Student: How does a small protein grip a site that mixes greasy side chains, acidic groups and a strand edge? The target is a DUF2513 domain-containing protein from Arcobacteraceae, and the binder is a 79-residue minibinder.

Target sequence: MQIDTNYLKEILHIFIDSDTNFITTDRFKTMISEDIEKFLFHWDLLLDKHLIVNTKGEKPKIATYGLNGDCSLILGASVRLHDNGHEFYNMLKDDTAINKIQTNVKNLSMDFLLEASKQYINYKIGNLFNS

Starting binder: QRRRRRRRRRARLRLRFRRLAGNGGKPIYSVEAEFRVVDADDDFDDYYEDMTEEEARRKLESYARFENELQRRLRRRLQ

The predicted pose of the binder on its target:
Amino acid sequence: MQIDTNYLKEILHIFIDSDTNFITTDRFKTMISEDIEKFLFHWDLLLDKHLIVNTKGEKPKIATYGLNGDCSLILGASVRLHDNGHEFYNMLKDDTAINKIQTNVKNLSMDFLLEASKQYINYKIGNLFNS
Amino acid sequence: QRRRRRRRRRARLRLRFRRLAGNGGKPIYSVEAEFRVVDADDDFDDYYEDMTEEEARRKLESYARFENELQRRLRRRLQ
């Protein structure tokens, strides 16, 4: 399954659009009902990079994988974006930046996208001081 | 020994997805919703909401409707 940068943005947007720091995982019901495979793929990418954390600042343990492709998912768990999650979202919502990445890179990885988000911040900081 | 008193109630909704066998294409799932109300002092600190008994009933009904909707979507993909 390929990384879908717009899908990652949609997951993170649910945190950003909230009036509270913590949300509950039932906010993802629609994405789960549409495609559980796509949701878990992108959700786990975000967790593996510590972009989403629980109330203790640790990796949330909401998905359990069984044999033969079975899985289970906890709704109602409290989660928030880590600081790096906010930075990552800021790059993902910049359509110009994402279009440049997608036209110049054929095989996206989370490591590449995270490195790009750090350079995107440096680029924005440079423009602020050099404009 | 123990009075009927609990410190507070917590609820957990878990969706269990069972992959249906024999499909060579996109995975197809059956889904079951499990709703539990438990005591707060177990090892359930990050996975539960504090709620009243009435709120728990409303959530259970809502999640039952969600489970039924998800089952309908999955059955249409089989056809």
């Amino acid at each position: 399954m390929q990384i879908d940068t717009n899908y990652l943005k949609e997951i993170l947007h649910i945190f950003i659009d909230s009036d509270t720091n913590f949300i509950t995982t039932d906010r993802f019901k629609t994405m789960i009902s549409e495609d559980i495979e796509k949701f878990l793929f992108h959700w786990d990418l975000l967790l593996d990079k510590h972009l989403i954390v629980n109330t203790k600042g640790e990796k949330p343990k909401i998905a359990t994988y069984g044999l033969n492709g079975d899985c289970s998912l906890i709704l109602g768990a409290s989660v928030r974006l880590h600081d790096n999650g906010h930075e990552f979202y800021n790059m993902l919502k910049d359509d110009t930046a994402i279009n440049k990445i997608q036209t110049n890179v054929k095989n996206l990885s989370m490591d590449f996208l995270l490195e790009a988000s750090k350079q995107y911040i440096n680029y924005k900081i440079g423009n602020l001081f050099n404009s | 020994q123990r009075r009927r008193r609990r410190r507070r109630r917590r609820a957990r909704l878990r969706l269990r997805f069972r992959r249906l066998a024999g499909n060579g294409g996109k995975p197809i799932y059956s889904v079951e919703a499990e709703f539990r109300v438990v005591d707060a002092d177990d090892d359930f600190d990050d996975y539960y909401e504090d709620m009243t008994e009435e709120e728990a009933r409303r959530k259970l009904e809502s999640y039952a409707r969600f489970e039924n909707e998800l089952q309908r979507r999955l059955r249409r993909r089989l056809q």

Tutor: It must cover nonpolar surface while giving polar groups partners to replace water. Initially, the binder's first strand pairs with the target's around Cys71 to Leu75, its helix lies by target Lys29 and Ser33, and a loop reaches target Thr55 and Lys61. All structures and binding effects here are computed estimates that experiments would have to confirm.

Student: Which way does affinity move with Asp45→Glu and Lys59→Gly in the binder?

Tutor: Downward, in the prediction, with no reliable pose. Asp45 has no lasting target contact, and Lys59 only grazes target Asp26. Glycine may destabilize the binder's helix, but the swaps come together. The starting design remains the incumbent, our best so far.

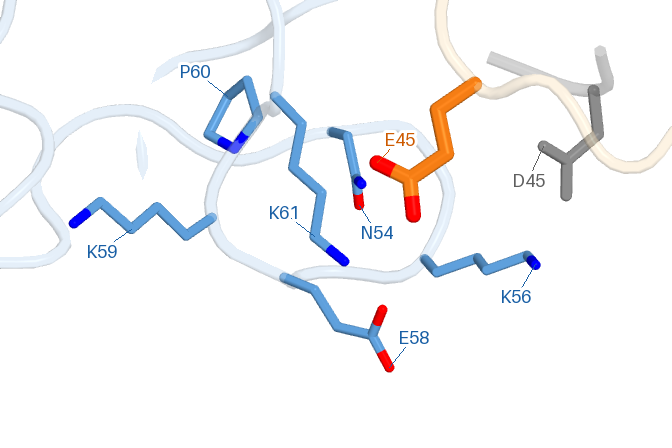
Asp45→Glu overlaid on the earlier pose near target Asn54, Lys56 and Lys61, with the old side chain gray, the new one orange and target residues blue. Throughout, dashed lines are the polar contacts of just the one model drawn; the text counts only contacts that most of the models share.

Student: Suppose Asp46→Lys is present. Is the binder poorer?

Tutor: Yes, it is predicted to be poorer, and its placement becomes uncertain. In the binder's loop, Asp46 hydrogen-bonds to target Asn54 and Thr55 and pairs with the backbone of Ser78. A long, positive side chain probably suits this spot badly, with target Lys56 and Lys61 nearby.

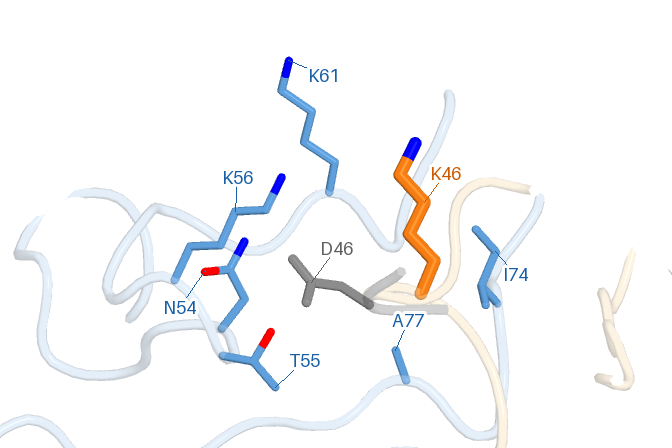
Asp46→Lys beside target Asn54, Thr55, Lys56 and Lys61.

Student: Would Phe17→Glu with Arg73→His make binding worse or better?

Tutor: Worse, as modelled, with no trustworthy pose. The binder's strand residue Phe17 rests against target Ile36 and Cys71, while helix residue Arg73 hydrogen-bonds to target Ser33. Burying glutamate's charge should be costly, and histidine has less reach than arginine; either could matter.

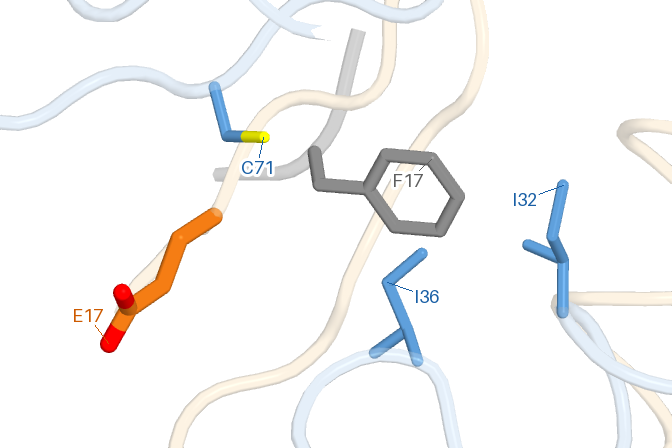
Phe17→Glu beside target Ile32, Ile36 and Cys71.

Student: Does Asp45→Glu with Leu70→Met weaken the interaction?

Tutor: No, the predicted interaction is essentially unaffected, so the incumbent stays. Glu45 makes no lasting contact either, and on the helix Met70 touches target Ser33 just as leucine does. Since Glu45 is tolerated here, Lys59→Gly becomes the likelier explanation for the first variant.

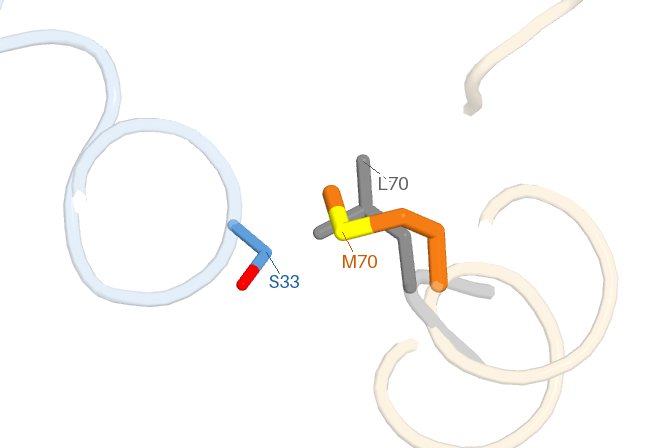
Leu70→Met beside target Ser33.

Student: Do Asp46→Asn and Tyr47→Asp bring stronger binding than the incumbent's?

Tutor: Yes, much stronger computed binding, and both swaps carry forward. Asp47 takes over position 46's bonds to target Thr55 and the Ser78 backbone. Asn46 inherits Tyr47's hydrogen bond to the target's Lys61 backbone and touches Ala77. Binder Tyr48 now covers target Ile74, formerly touched by Tyr47, along with Gly76 and Ala77.

The loop seems to shift into a better fit, although binder Arg14 and Leu15 lose their packing against target Ser72 and Leu75, respectively. Neither swap can be credited alone.

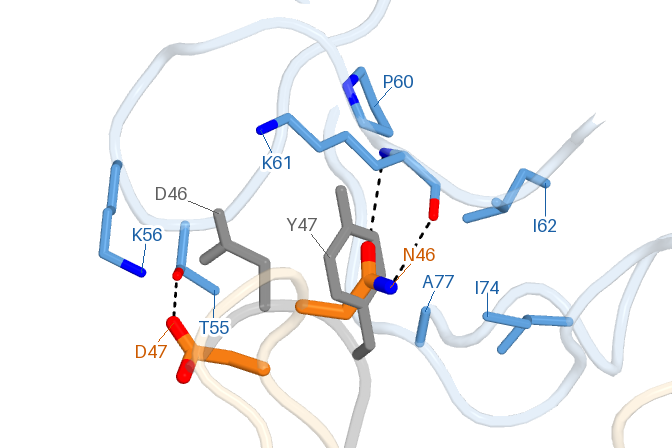
Tyr47→Asp and Asp46→Asn near target Thr55, Lys61, Ile74 and Ala77, with the old binder overlaid on the new pose.

Student: Can Leu13→Val be regarded as beneficial?

Tutor: No, it is predicted to be severely detrimental. Like leucine, Val13 on the binder's strand pairs with target Leu75 through the backbone and leans against it. Binder Arg12 loses target Ile74, while Arg14 and Leu15 regain their earlier packing. These changes hardly explain so large a drop; perhaps valine's branching close to the backbone fits poorly.

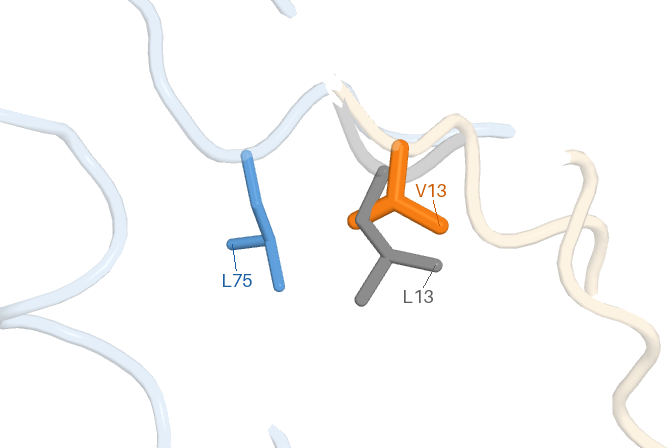
Leu13→Val beside target Leu75.

Student: Where does affinity go with Leu13→Arg and Asn46→Val?

Tutor: Far downward, by prediction, and no dependable pose emerges. Arginine brings charge to a nonpolar contact with target Leu75, and valine's side chain cannot hydrogen-bond where Asn46 meets the target's Lys61 backbone. Both are plausible causes.

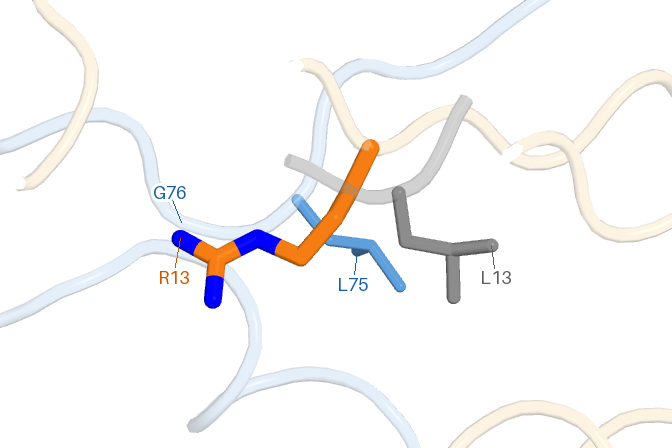
Leu13→Arg beside target Leu75 and Gly76.

Student: Suppose we have Leu15→Trp and Pro27→Asn. Is that a poorer binder?

Tutor: Yes, a far poorer one is expected, with its position unresolved. Leu15 pairs with the backbone of target Leu73, and loop residue Pro27 sits against target Glu37. Tryptophan may crowd the paired strands, or losing proline may loosen the loop.

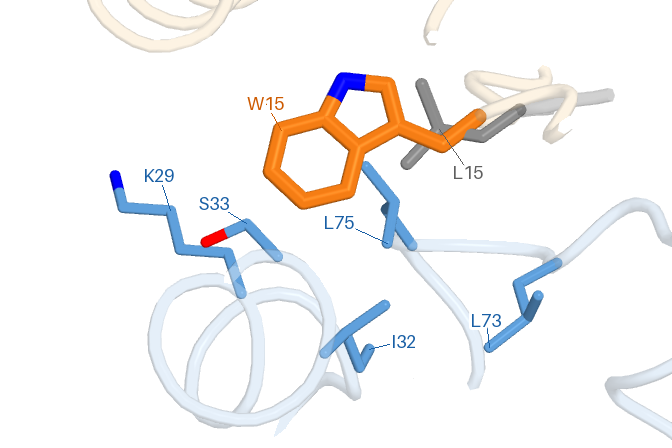
Leu15→Trp among target Ile32, Leu73 and Leu75.

Student: Would Arg14→Ile with Val38→Phe be worse or better?

Tutor: Much worse in the model, which cannot settle on a pose. Arg14 lies against target Ile74, so even a nonpolar neighbor does not guarantee that isoleucine will do. Val38, on the binder's second strand, has no persistent target contact, but a bulky ring there might disturb the fold.

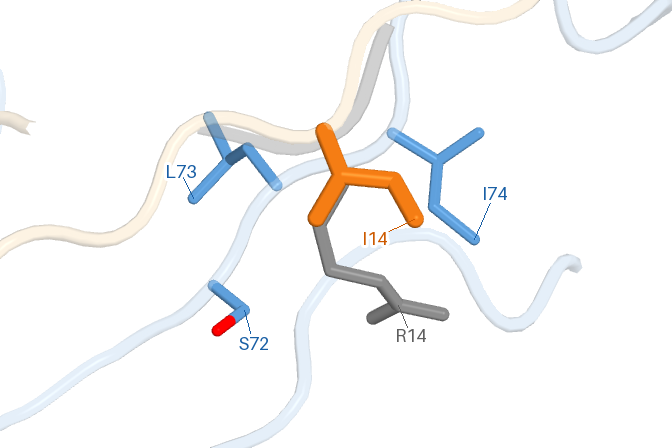
Arg14→Ile beside target Ser72, Leu73 and Ile74.

Student: Do Leu13→Ile and Arg18→His weaken the interaction?

Tutor: Yes, the computed interaction weakens sharply, leaving no credible pose. In the incumbent's strand, Leu13 meets target Leu75 and Arg18 lies against target Asp70. Isoleucine branches early, like valine, which again suggests that shape matters at 13. However, histidine also gives up most of the positive charge beside that aspartate.

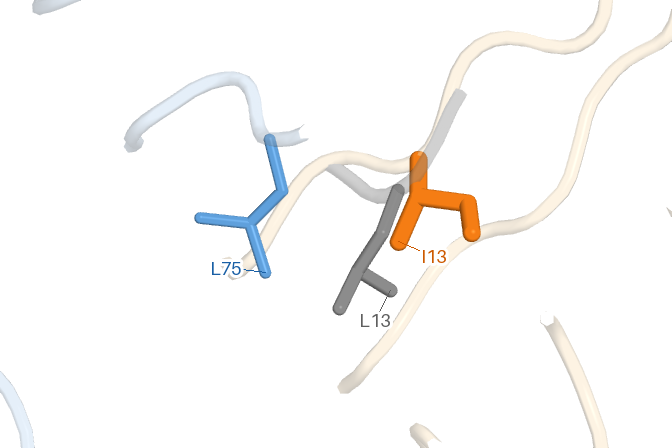
Leu13→Ile beside target Leu75.

Student: Does Arg19→Val bring stronger binding?

Tutor: No, predicted binding weakens greatly, and the arrangement is uncertain. Near the end of the binder's strand, Arg19 touches target Gly69 and makes a backbone hydrogen bond with Asp70. With target Glu37 also close, a long, polar, positive side chain probably suits this acidic corner better than valine.

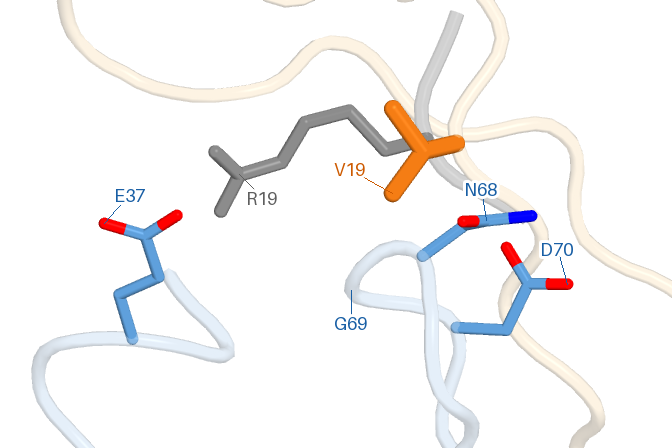
Arg19→Val near target Glu37, Gly69 and Asp70.

Student: Is Leu60→Ala beneficial for engaging the target?

Tutor: Yes, it is predicted to help, and it joins the incumbent. Neither side chain at this helix position keeps a target contact. Elsewhere, binder Arg14 gains a hydrogen bond to target Ser72, Leu15 touches target Leu75, and Asp47 touches target Asn54. The effect appears indirect, perhaps because a smaller residue lets helix and strand settle differently.

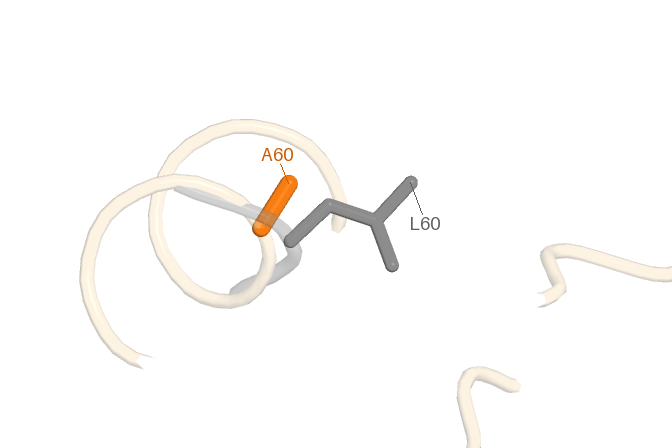
Leu60→Ala, with no target residue close enough to be drawn.

Student: Which way does affinity move with Phe35→Ile and Arg73→Lys?

Tutor: Upward, as computed, so both are kept. Arg73 in the incumbent simply touches target Ser33, whereas Lys73 hydrogen-bonds to it. Position 35, on the binder's second strand, makes no steady target contact either way. Binder Leu15 gains a backbone hydrogen bond with target Ser72 but loses Leu75, and Asp47 loses a bond to the target's Thr55 backbone. The gain could come from the lysine, from internal repacking, or from both.

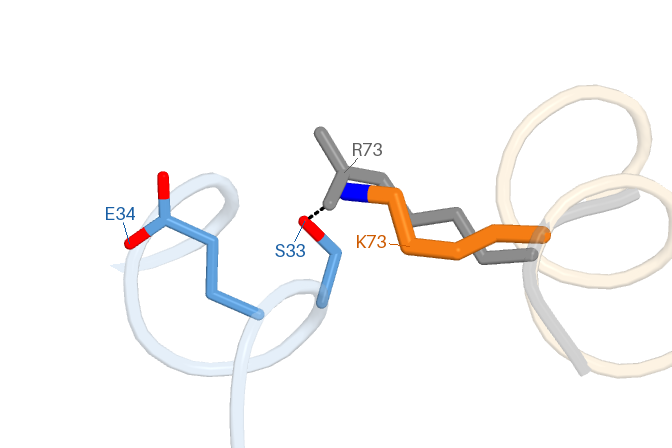
Arg73→Lys beside target Ser33 and Glu34.

Student: Suppose Leu15→Met and Lys26→Thr are present. Is the binder poorer?

Tutor: Yes, far poorer, by prediction. Met15 keeps the backbone pairing with target Leu73 and reaches Leu75, but drops the bond to Ser72. In the loop, Thr26 loses lysine's salt bridge to target Asp35.

Binder Phe17 and Glu49 gain contacts with target Leu73 and Gly76, respectively, while Tyr48 and Tyr63 lose Gly76 and Phe66 loses Leu75. The missing bridge and this reshuffling may both contribute.

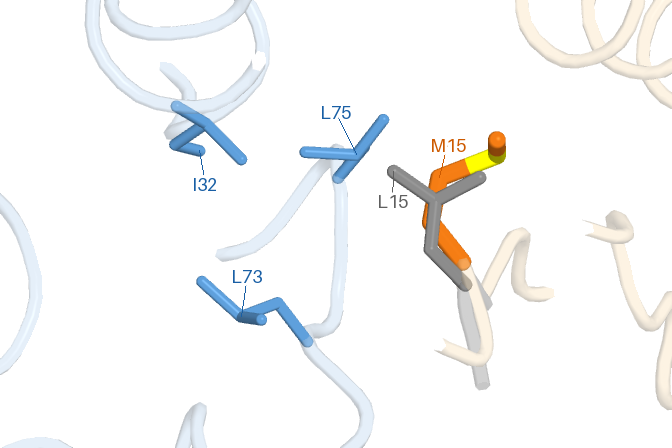
Leu15→Met among target Ile32, Leu73 and Leu75.

Student: Would Leu15→Ala alone make binding worse or better?

Tutor: Far worse in the prediction, and the binder adopts a different pose. Leu15's backbone hydrogen-bonds to target Ser72 and Leu73, whereas Ala15 holds no steady contact. Alanine has the same backbone groups, so leucine's side chain probably helps hold the strand in place.

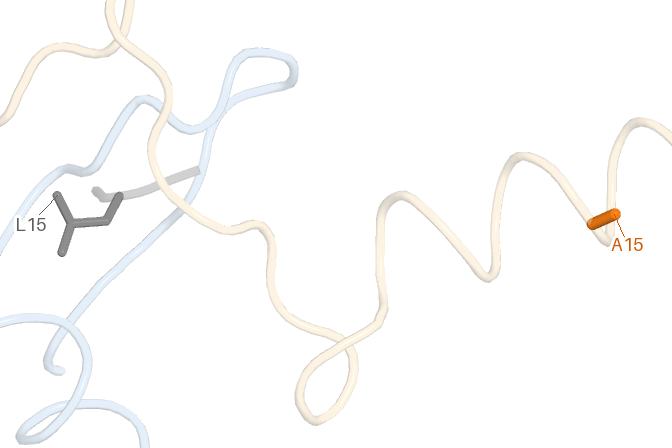
Leu15→Ala with the old binder overlaid on the new pose and no target residue close enough to be drawn.

Student: Do Phe17→Val and Arg77→Ile weaken the interaction?

Tutor: Yes, the modelled interaction weakens greatly, with no convincing placement. Phe17 nestles against target Ile32, Ile36 and Cys71, a patch valine probably underfills. On the helix, Arg77 hydrogen-bonds to the backbone of target Ser33 and Glu34, which isoleucine's side chain cannot do. Their shares are unknown.

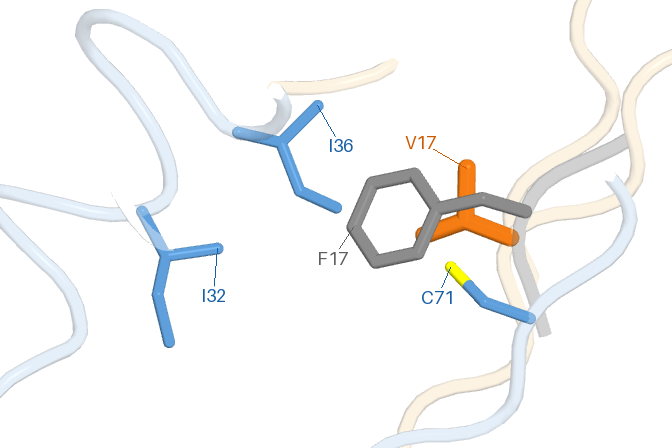
Phe17→Val beside target Ile32, Ile36 and Cys71.

Student: Do Leu15→Arg and Arg19→Lys bring stronger binding than the incumbent's?

Tutor: No, expected binding is much weaker, and the pose is in doubt. Arg15 would bring charge near target Ile32 and Leu73, at the heart of the strand pairing. Lys19 keeps the positive charge by target Gly69 and Asp70 but lacks arginine's broad hydrogen-bonding tip. The first swap looks harsher, though neither is isolated.

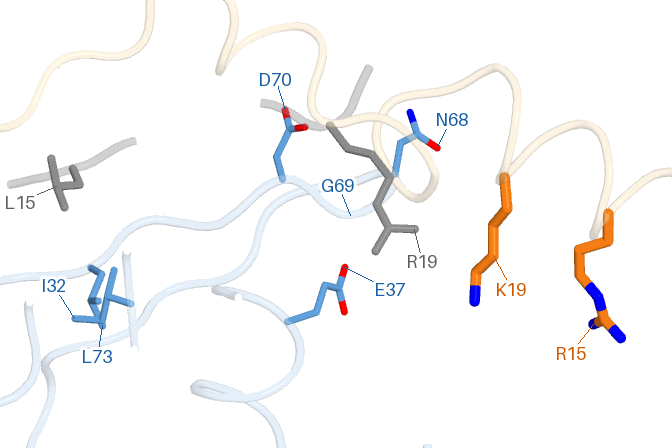
Leu15→Arg and Arg19→Lys overlaid on the earlier pose near target Ile32, Glu37, Asp70 and Leu73.

Student: Which design comes out best overall?

Tutor: The one carrying Phe35→Ile, Asp46→Asn, Tyr47→Asp, Leu60→Ala and Arg73→Lys. It is predicted to bind far better than the start, with a confidently modelled interface.

Final binder: QRRRRRRRRRARLRLRFRRLAGNGGKPIYSVEAEIRVVDADDDFDNDYEDMTEEEARRKAESYARFENELQRKLRRRLQ

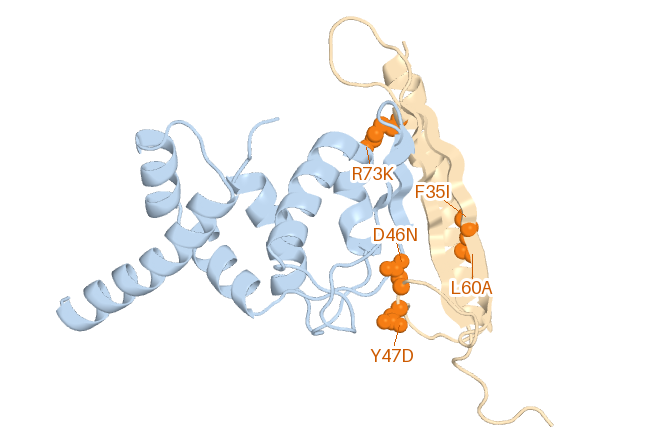
The whole final complex, with the target pale blue, the binder pale orange and side chains that differ from the start as orange spheres.

Student: So what does this target want from a binder?

Tutor: The predictions favor a strand paired along target Cys71 to Leu75, with leucine at binder positions 13 and 15, phenylalanine at 17 for the nonpolar patch, and arginine at 19 by the acidic corner. In the loop, they favor Asn46 and Asp47 together, bonding to target Lys61, Thr55 and Ser78, with Tyr48 covering Ile74.

In the best model, binder Lys26 and Lys59 form salt bridges to target Asp35 and Asp26, respectively. The helix's Tyr63 and Phe66 lie against target Leu75, and Lys73 and Arg77 offer hydrogen bonds around target Ser33. Alanine is favored at binder position 60, away from the interface.

The clearest things to avoid, from single swaps, are valine at 13 or 19, alanine at 15 and, in the original loop, lysine at 46. Paired swaps suggest, less firmly, avoiding charge at 13, 15 or 17, and never assuming that one hydrophobic side chain can stand in for another along that strand.